# Side-chain changes in a nanobody directed at an acyl carrier protein

Target, an acyl carrier protein from Lactobacillaceae: MTNEEIFNKVQAILMDQFDLESNEVQLTTNFENDMEVDSLDLFEVLNKVEEEFDIELEVAEDIASVQDLVNKIQEQLSAK

Starting nanobody (VHH): EVKLVESGGGLVQPGGSLRLSCAASGRISDFSDFGWYRQTPGKQRDLVAGIFGSSFRAYGDSVKGRFTISRDNTKNTVYLQMNSLKPEDTAVYYCAARPSPAVDDPGHWYWGQGTQVTVSS

Co-folded model of the target and the binder:
């Protein structure tokens, strides 16, 4: 799966979860600073991501941007 | 076959504490994520605390600083330590878990039957 394909799926999840437009979710978008996502919101997004990609993510508070999440997803898909 | 069984609920005075337990019939190491939810009559279940993977913990604003979620693989149990309890914490508390993709259907959440917590004088 390409990074572009991963981003498109993550963008769709975030747009639906937070009622955002596509231009509001970019790779550089920051969860806390740009979307005001709290920890429960992030927990729910991460669960949806694991479900969507059929992966197990390991997150140790190092997820700040959408790019960080895409990188984690790519890492787990490559390990499969 | 996976079952989750909650325990530790009860009646407690405001300001008191309870520790809820969620015992798994399988190994909890076979699950990637856990959540504690609560539900009052006529309302949807609300997520109050979650464990994502090995280290990420999430809490709702109304319980942050008062509740602590933890996981003990040696006892095959997930806990919710509830301190400084308030009447508004009164609810049925449910444990939920999502299995690891390597073990079972990753989209399926397993739920316990719930345990009642009542905070009243």
């Amino acid at each position: 799966m390409t990074n572009e394909e991963i981003f498109n799926k993550v963008q769709a999840i975030l747009m639906d979860q937070f009622d955002l437009e596509s231009n509001e979710v970019q790779l550089t978008t920051n969860f806390e600073n740009d979307m005001e996502v709290d920890s429960l919101d992030l927990f729910e997004v991460l669960n949806k991501v694991e479900e969507e990609f059929d992966i197990e993510l390991e997150v140790a508070e190092d997820i700040a941007s959408v790019q960080d999440l895409v990188n984690k997803i790519q890492e787990q898909l490559s390990a499969k | 076959e996976v079952k989750l069984v909650e325990s530790g609920g009860g009646l407690v005075q405001p300001g008191g504490s309870l520790r809820l337990s969620c015992a798994a019939s399988g190994r909890i190491s076979d699950f990637s994520d856990f959540g504690w939810y609560r539900q009052t009559p006529g309302k949807q279940r609300d997520l109050v605390a979650g464990i994502f993977g090995s280290s990420f913990r999430a809490y709702g604003d109304s319980v942050k600083g008062r509740f602590t979620i933890s996981r003990d693989n040696t006892k095959n149990t997930v806990y919710l330590q509830m301190n400084s309890l308030k009447p508004e914490d009164t609810a049925v508390y449910y444990c939920a878990a999502r299995p690891s993709p390597a073990v079972d259907d990753p989209g399926h959440w397993y739920w316990g039957q719930g345990t009642q917590v009542t905070v009243s004088s």

The target site comprises a helical stretch from Ser39 to Glu51, the preceding Asp38, and a loop from Asp54 to Ala60. Leu40, Leu42, Phe43 and Leu46 form a hydrophobic patch, which gives way to Asn47 and an acidic region around Glu50 and Glu56. The nanobody covers the patch with CDR2 and framework Leu47, while CDR1 and CDR3 face the acidic region. Numbering is sequential along each chain and follows no antibody scheme.

All structures and outcomes here are computed, so each shift in binding is a prediction rather than a measurement. Each step starts from the working design, the best so far, and is compared with it.

## CDR2 along the target loop and helix

Step 1 introduces Gly53Arg in CDR2, and the modelled interface is essentially unchanged in rank. Glycine only grazes target Leu57 and Glu58, whereas arginine lies against Glu56 and forms a salt bridge with it. Nearby, binder Phe52 loses contact with target Glu50 and Leu57, and binder Ser54 trades its hydrogen bond to Glu58 for one to the Val59 backbone. Gains and losses appear to cancel, and Gly53 stays.

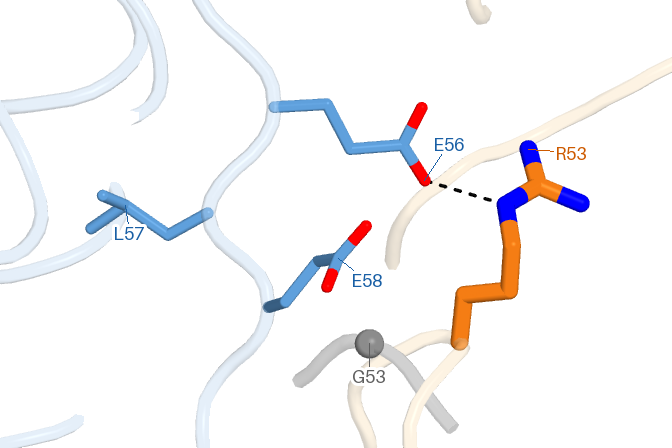
Gly53Arg with target Glu56, Leu57 and Glu58, showing the old side chain in gray, the new one in orange and the target residues in blue. Only one of the repeated predictions is pictured each time, with dashes for its possible hydrogen bonds; the text goes by what most predictions agree on, which may be fewer bonds.

Step 2 combines Gly50Met and Ser55Thr, both in CDR2, and ranks far worse. In the working design, Gly50 makes marginal contact with target Phe43, and Ser55 hydrogen-bonds to the backbone of target Val59. The variant cannot be placed reliably on the target. Methionine may lack room beside Phe43, or threonine's branch may disturb the hydrogen bond, but the effects cannot be separated.

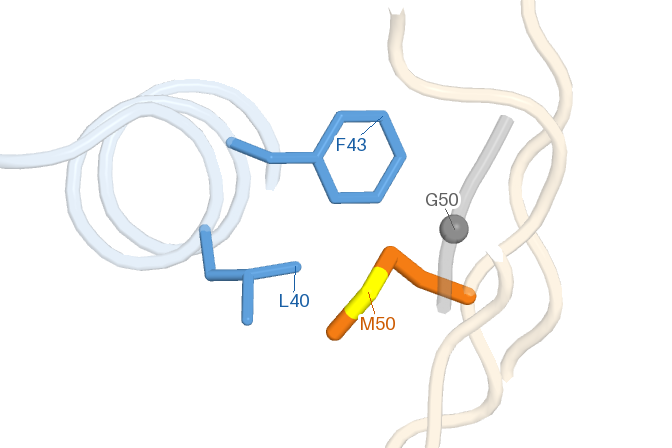
Gly50Met beside target Leu40 and Phe43.

With Phe56His in CDR2 and Trp109Met in CDR3 at step 3, the modelled interface deteriorates sharply. Binder Phe56 ordinarily rests against target Ser39, Leu42, Phe43 and Leu46, and Trp109 against target Asn47. No dependable binding geometry emerges for the variant. A polar imidazole plausibly suits the hydrophobic patch poorly, although loss of the broad tryptophan ring may also contribute.

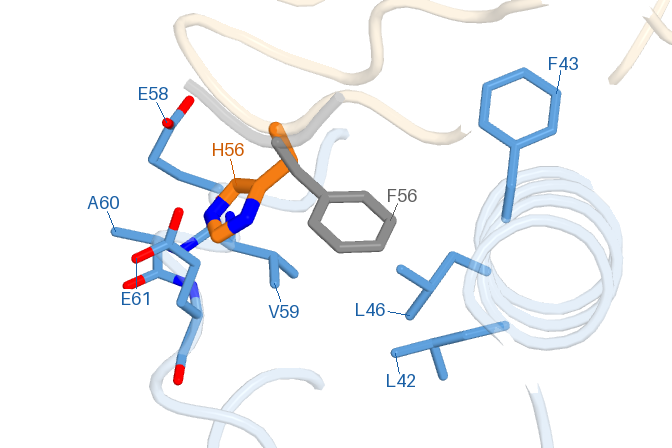
Phe56His laid onto the earlier design's pose, with target Leu42, Phe43, Leu46 and Glu58 to Glu61.

## CDR1 and CDR3 at the acidic region

Step 4 pairs Asp33Asn in CDR1 with Pro101Leu in CDR3 and is computed to be strongly favorable. Asp33 holds a negative charge close to target Glu50. Asparagine, similar in size but neutral and able to donate hydrogen bonds, bonds to both Asn47 and Glu50. Pro101 lies against target Asp54, Ile55 and Glu56. Leucine keeps the Ile55 and Glu56 contacts and adds a backbone hydrogen bond to Glu56, possibly through the amide hydrogen that proline lacks.

Relief of repulsion and the new hydrogen bonds probably both help, though neither change is tested alone. The pair enters the working design.

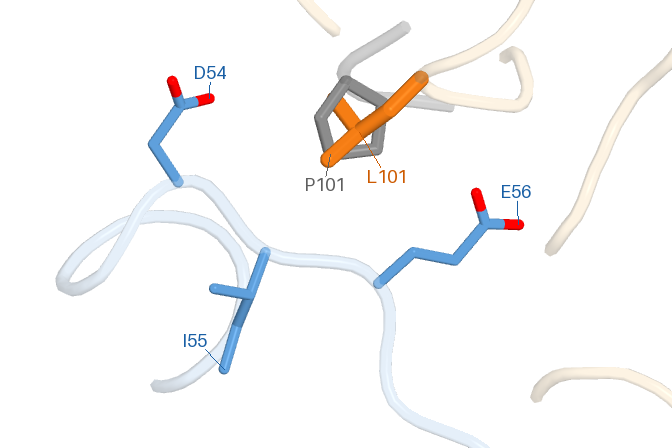
Pro101Leu with target Asp54, Ile55 and Glu56.

## The helix face from Ser39 to Glu51

Ala58Thr in CDR2, the change at step 5, ranks worse. Like alanine, threonine contacts target Ser39, Leu40 and Phe43, and it adds a hydrogen bond to Ser39. Binder Arg98 also gains packing against Glu50. However, the hydrogen bonds from binder Ser55 to the target Val59 backbone and from the binder Tyr59 backbone to Ser39 disappear, as does the contact of Phe56 with target Leu42. The branched side chain seems to shift CDR2 at a cost its new bond does not repay.

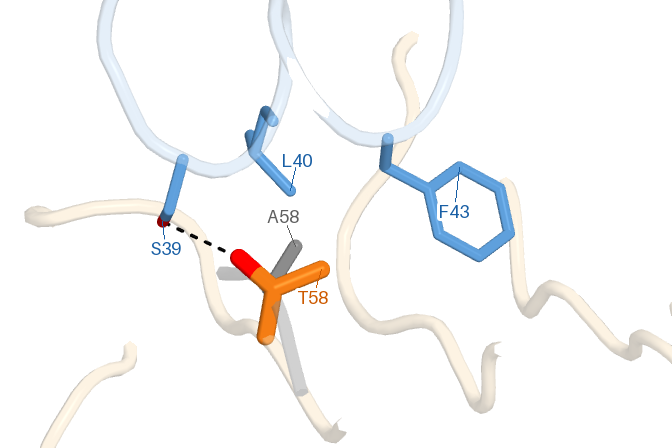
Ala58Thr with target Ser39, Leu40 and Phe43.

Step 6, Asn33Tyr in CDR1 with Tyr59Trp in CDR2, is computed to be highly unfavorable. Both changes enlarge residues engaged in hydrogen bonds, Asn33 with target Asn47 and Glu50, and Tyr59, through its backbone, with target Ser39. The variant has no trustworthy pose, so crowding at either position is only a conjecture.

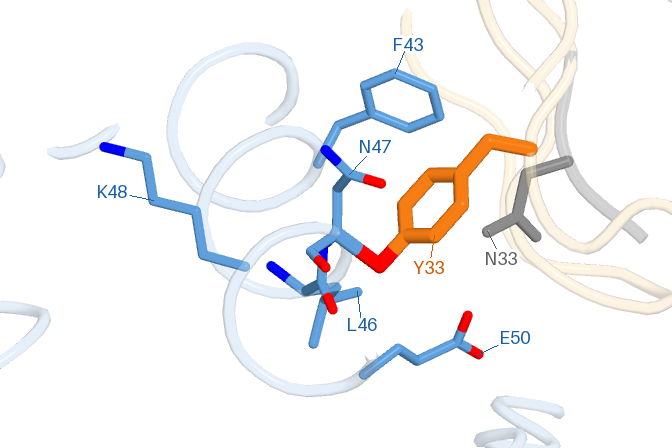
Asn33Tyr with target Phe43, Leu46, Asn47, Lys48 and Glu50.

At step 7, Asn33Arg accompanies Arg98Tyr in CDR3, and the modelled interface deteriorates greatly. Arg33 still hydrogen-bonds to target Asn47, now to its backbone as well, packs against Asn47 and Glu50, and forms a salt bridge with Glu50. Position 98 gives up its own salt bridge to Glu50, and the tyrosine lies against target Glu51. These contacts look reasonable and do not account for so large a decline.

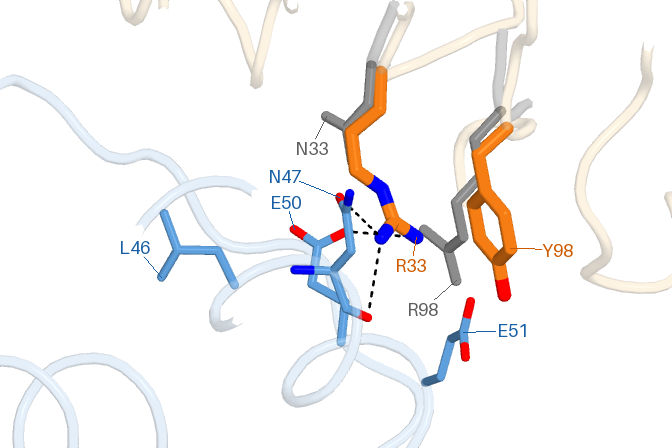
Asn33Arg and Arg98Tyr with target Leu46, Asn47, Glu50 and Glu51.

Step 8 makes the CDR2 changes Phe56Leu and Ala58Gly and ranks far worse. Where phenylalanine spans target Ser39, Leu42, Phe43 and Leu46, leucine just reaches Leu46. Glycine retains only a trace of alanine's contact with target Leu40 and Phe43. Binder Ser54 also loses its hydrogen bond to Glu58, while Arg98 gains packing against Glu50. Together, the smaller residues probably leave the hydrophobic patch poorly covered.

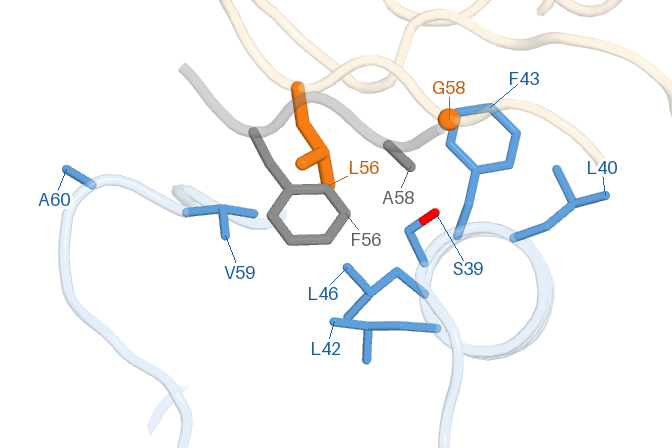
Phe56Leu and Ala58Gly with target Ser39, Leu40, Leu42, Phe43, Leu46, Val59 and Ala60.

## Around Glu50 and Glu56

Step 9 applies Arg98Tyr alone to the working design, still that of step 4, and is computed to be unfavorable. The salt bridge to target Glu50 again gives way to packing against Glu51, and a neutral ring is apparently a poorer partner for these carboxylates. The decline is smaller than at step 7, which suggests that Arg33 carries a cost of its own there, despite its complementary charge.

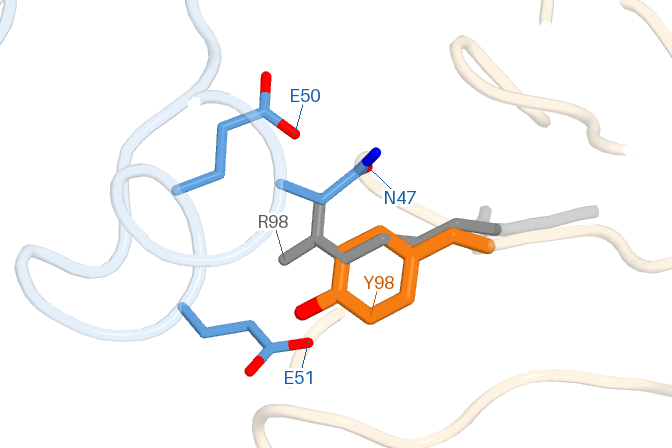
Arg98Tyr beside target Asn47, Glu50 and Glu51.

Asn33His and Leu101Asn, made together at step 10, rank about level with the working design. Histidine keeps a hydrogen bond to target Glu50 and packs against it, but lacks the bond to Asn47. Asn101 loses leucine's contact with target Ile55 while preserving the packing and backbone hydrogen bond at Glu56. Unless the changes offset each other, the backbone at 101 may matter more than a hydrophobic side chain. Asn33 and Leu101 remain.

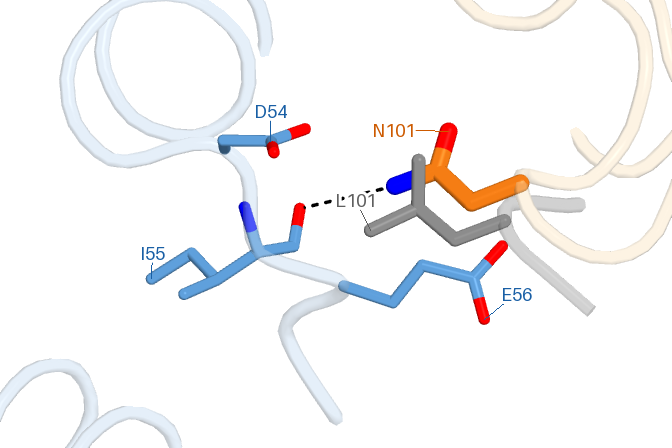
Leu101Asn with target Asp54, Ile55 and Glu56.

When Asn33Tyr is made alone at step 11, the modelled interface deteriorates severely. The amide that bonds to target Asn47 and Glu50 is gone, and no reliable pose is found. This change therefore suffices for a result like that of step 6, leaving the effect of Tyr59Trp unknown. Taken with histidine and arginine, tyrosine points to a size limit at position 33.

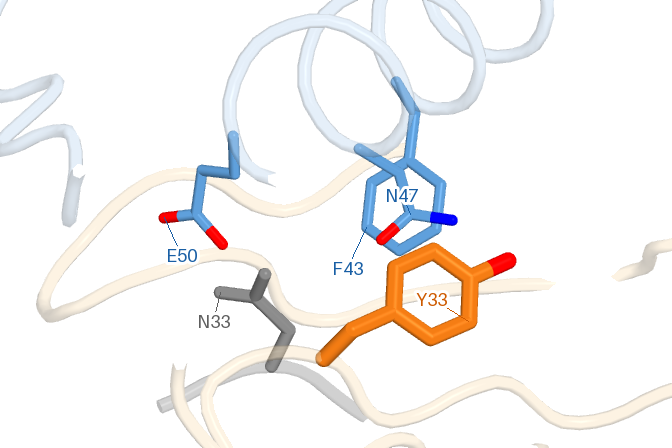
Asn33Tyr beside target Phe43, Asn47 and Glu50.

Step 12, Arg98Asp, ranks worse. The salt bridge to target Glu50 is replaced by a carboxylate close to both Glu50 and Glu51, where repulsion is expected. Because neutral tyrosine also falls short, losing the long, positive side chain is the simplest explanation for both results.

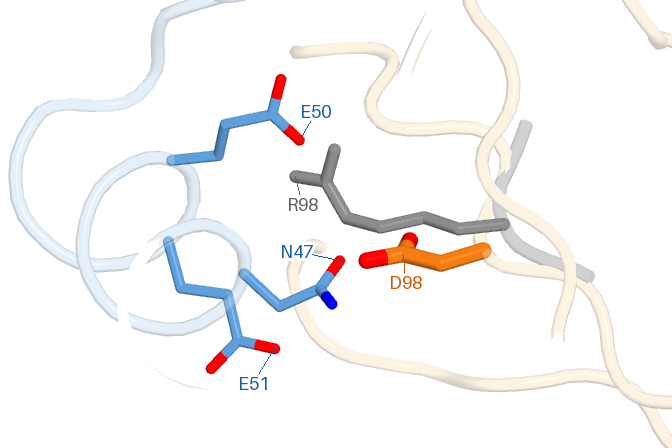
Arg98Asp with target Asn47, Glu50 and Glu51.

## The center and rim of the interface

With Phe52Leu in CDR2 at step 13, the modelled interface improves. Phenylalanine sits between the target's helix and loop, touching Phe43, Leu46, Asn47, Glu50, Leu57 and Val59. Leucine keeps all of these but Val59, and binder Arg98 gains packing against Glu50. That gain also occurs at steps 5 and 8, so it is not a sufficient explanation. A smaller, more flexible hydrophobic side chain may simply fit this space more easily. Leu52 is carried forward.

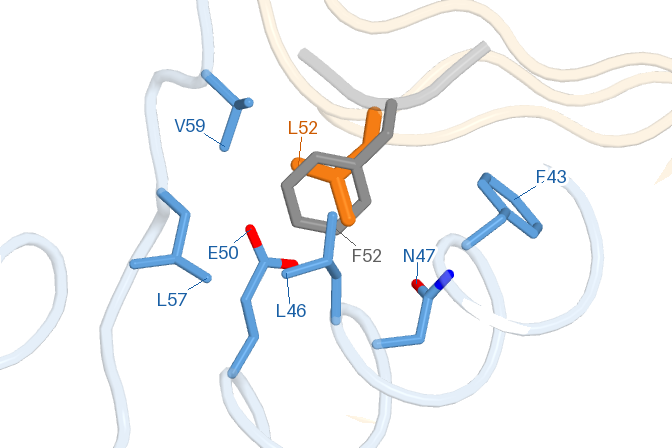
Phe52Leu among target Phe43, Leu46, Asn47, Glu50, Leu57 and Val59.

Step 14 introduces His108Tyr in CDR3 and is computed to be roughly neutral. Neither residue makes a persistent contact with the target, consistent with a position outside the binding surface. The working design keeps His108.

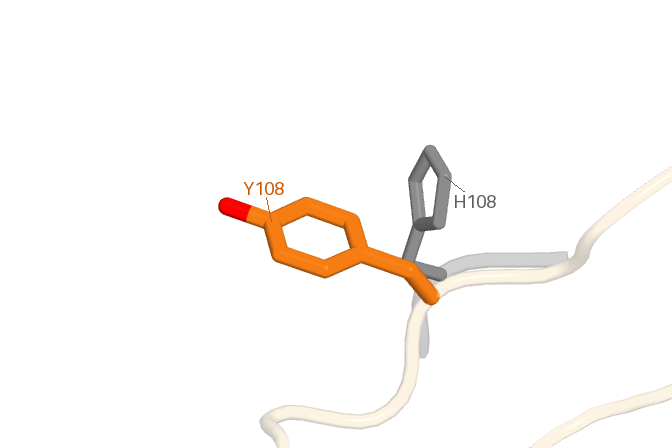
His108Tyr, with no target residue near enough to be drawn.

At step 15, Ala58Asn in CDR2 and Ala102Asn in CDR3 rank far worse. Ala58 fits against target Ser39, Leu40 and Phe43, whereas Ala102 only brushes target Glu56. The variant's placement is too uncertain for new contacts to be assigned. A larger, polar residue at 58 is a plausible cause, given the threonine result, but Asn102 cannot be excluded.

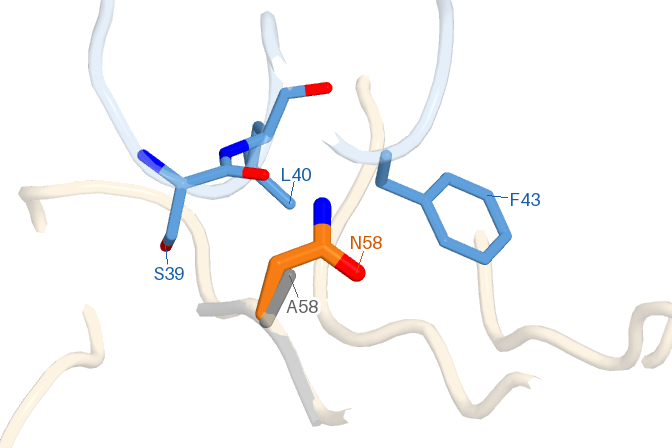
Ala58Asn laid onto the earlier design's pose, with target Ser39, Leu40 and Phe43.

Step 16 joins Ile28Leu in CDR1 to Leu52Ala in CDR2 and is computed to be strongly unfavorable. Position 28 has no lasting target contact with either side chain. Ala52 touches only target Phe43, giving up Leu46, Asn47, Glu50 and Leu57. A gap at the center of the interface is the likelier cause, although an indirect effect of Leu28 remains possible.

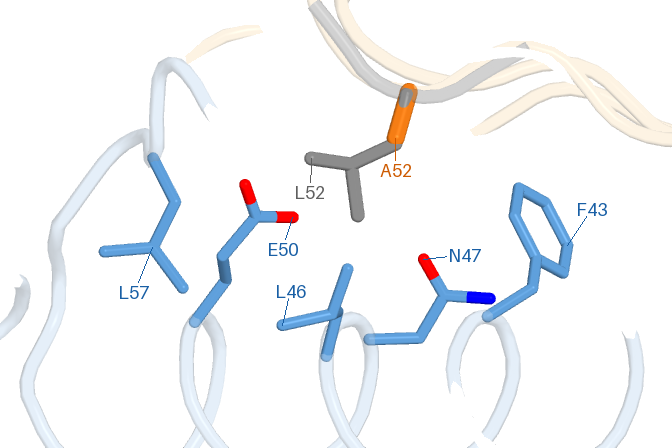
Leu52Ala with target Phe43, Leu46, Asn47, Glu50 and Leu57.

## The whole interface

The best design overall is that of step 13: EVKLVESGGGLVQPGGSLRLSCAASGRISDFSNFGWYRQTPGKQRDLVAGILGSSFRAYGDSVKGRFTISRDNTKNTVYLQMNSLKPEDTAVYYCAARPSLAVDDPGHWYWGQGTQVTVSS

It carries Asp33Asn, Phe52Leu and Pro101Leu and ranks far better than the starting nanobody. Its interface is predicted with moderate confidence.

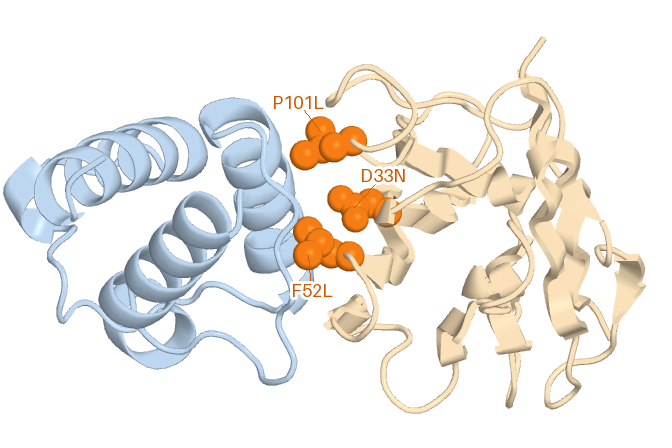
The final complex, with the target in pale blue, the binder in pale orange and the side chains that differ from the start as orange spheres.

Over the target's hydrophobic patch, the predictions favor nonpolar side chains of closely matched size. Leucine is preferred to phenylalanine at binder position 52, and alanine to threonine at 58. Phenylalanine appears worth keeping at 56, although its replacements occur only in paired changes. This packing is flanked by hydrogen bonds from binder Ser54, Ser55 and the Tyr59 backbone.

At the acidic region, the predictions favor a compact, neutral hydrogen-bond donor such as asparagine at binder position 33, arginine at 98 to pair with target Glu50, and a residue at 101 whose backbone can bond to target Glu56. They argue against carboxylates near Glu50, bulky residues at 33 and, on the evidence of paired changes, trimming the hydrophobic contacts too far. An added salt bridge or hydrogen bond brings no predicted gain in the steps where it displaces the neighboring CDR2 contacts.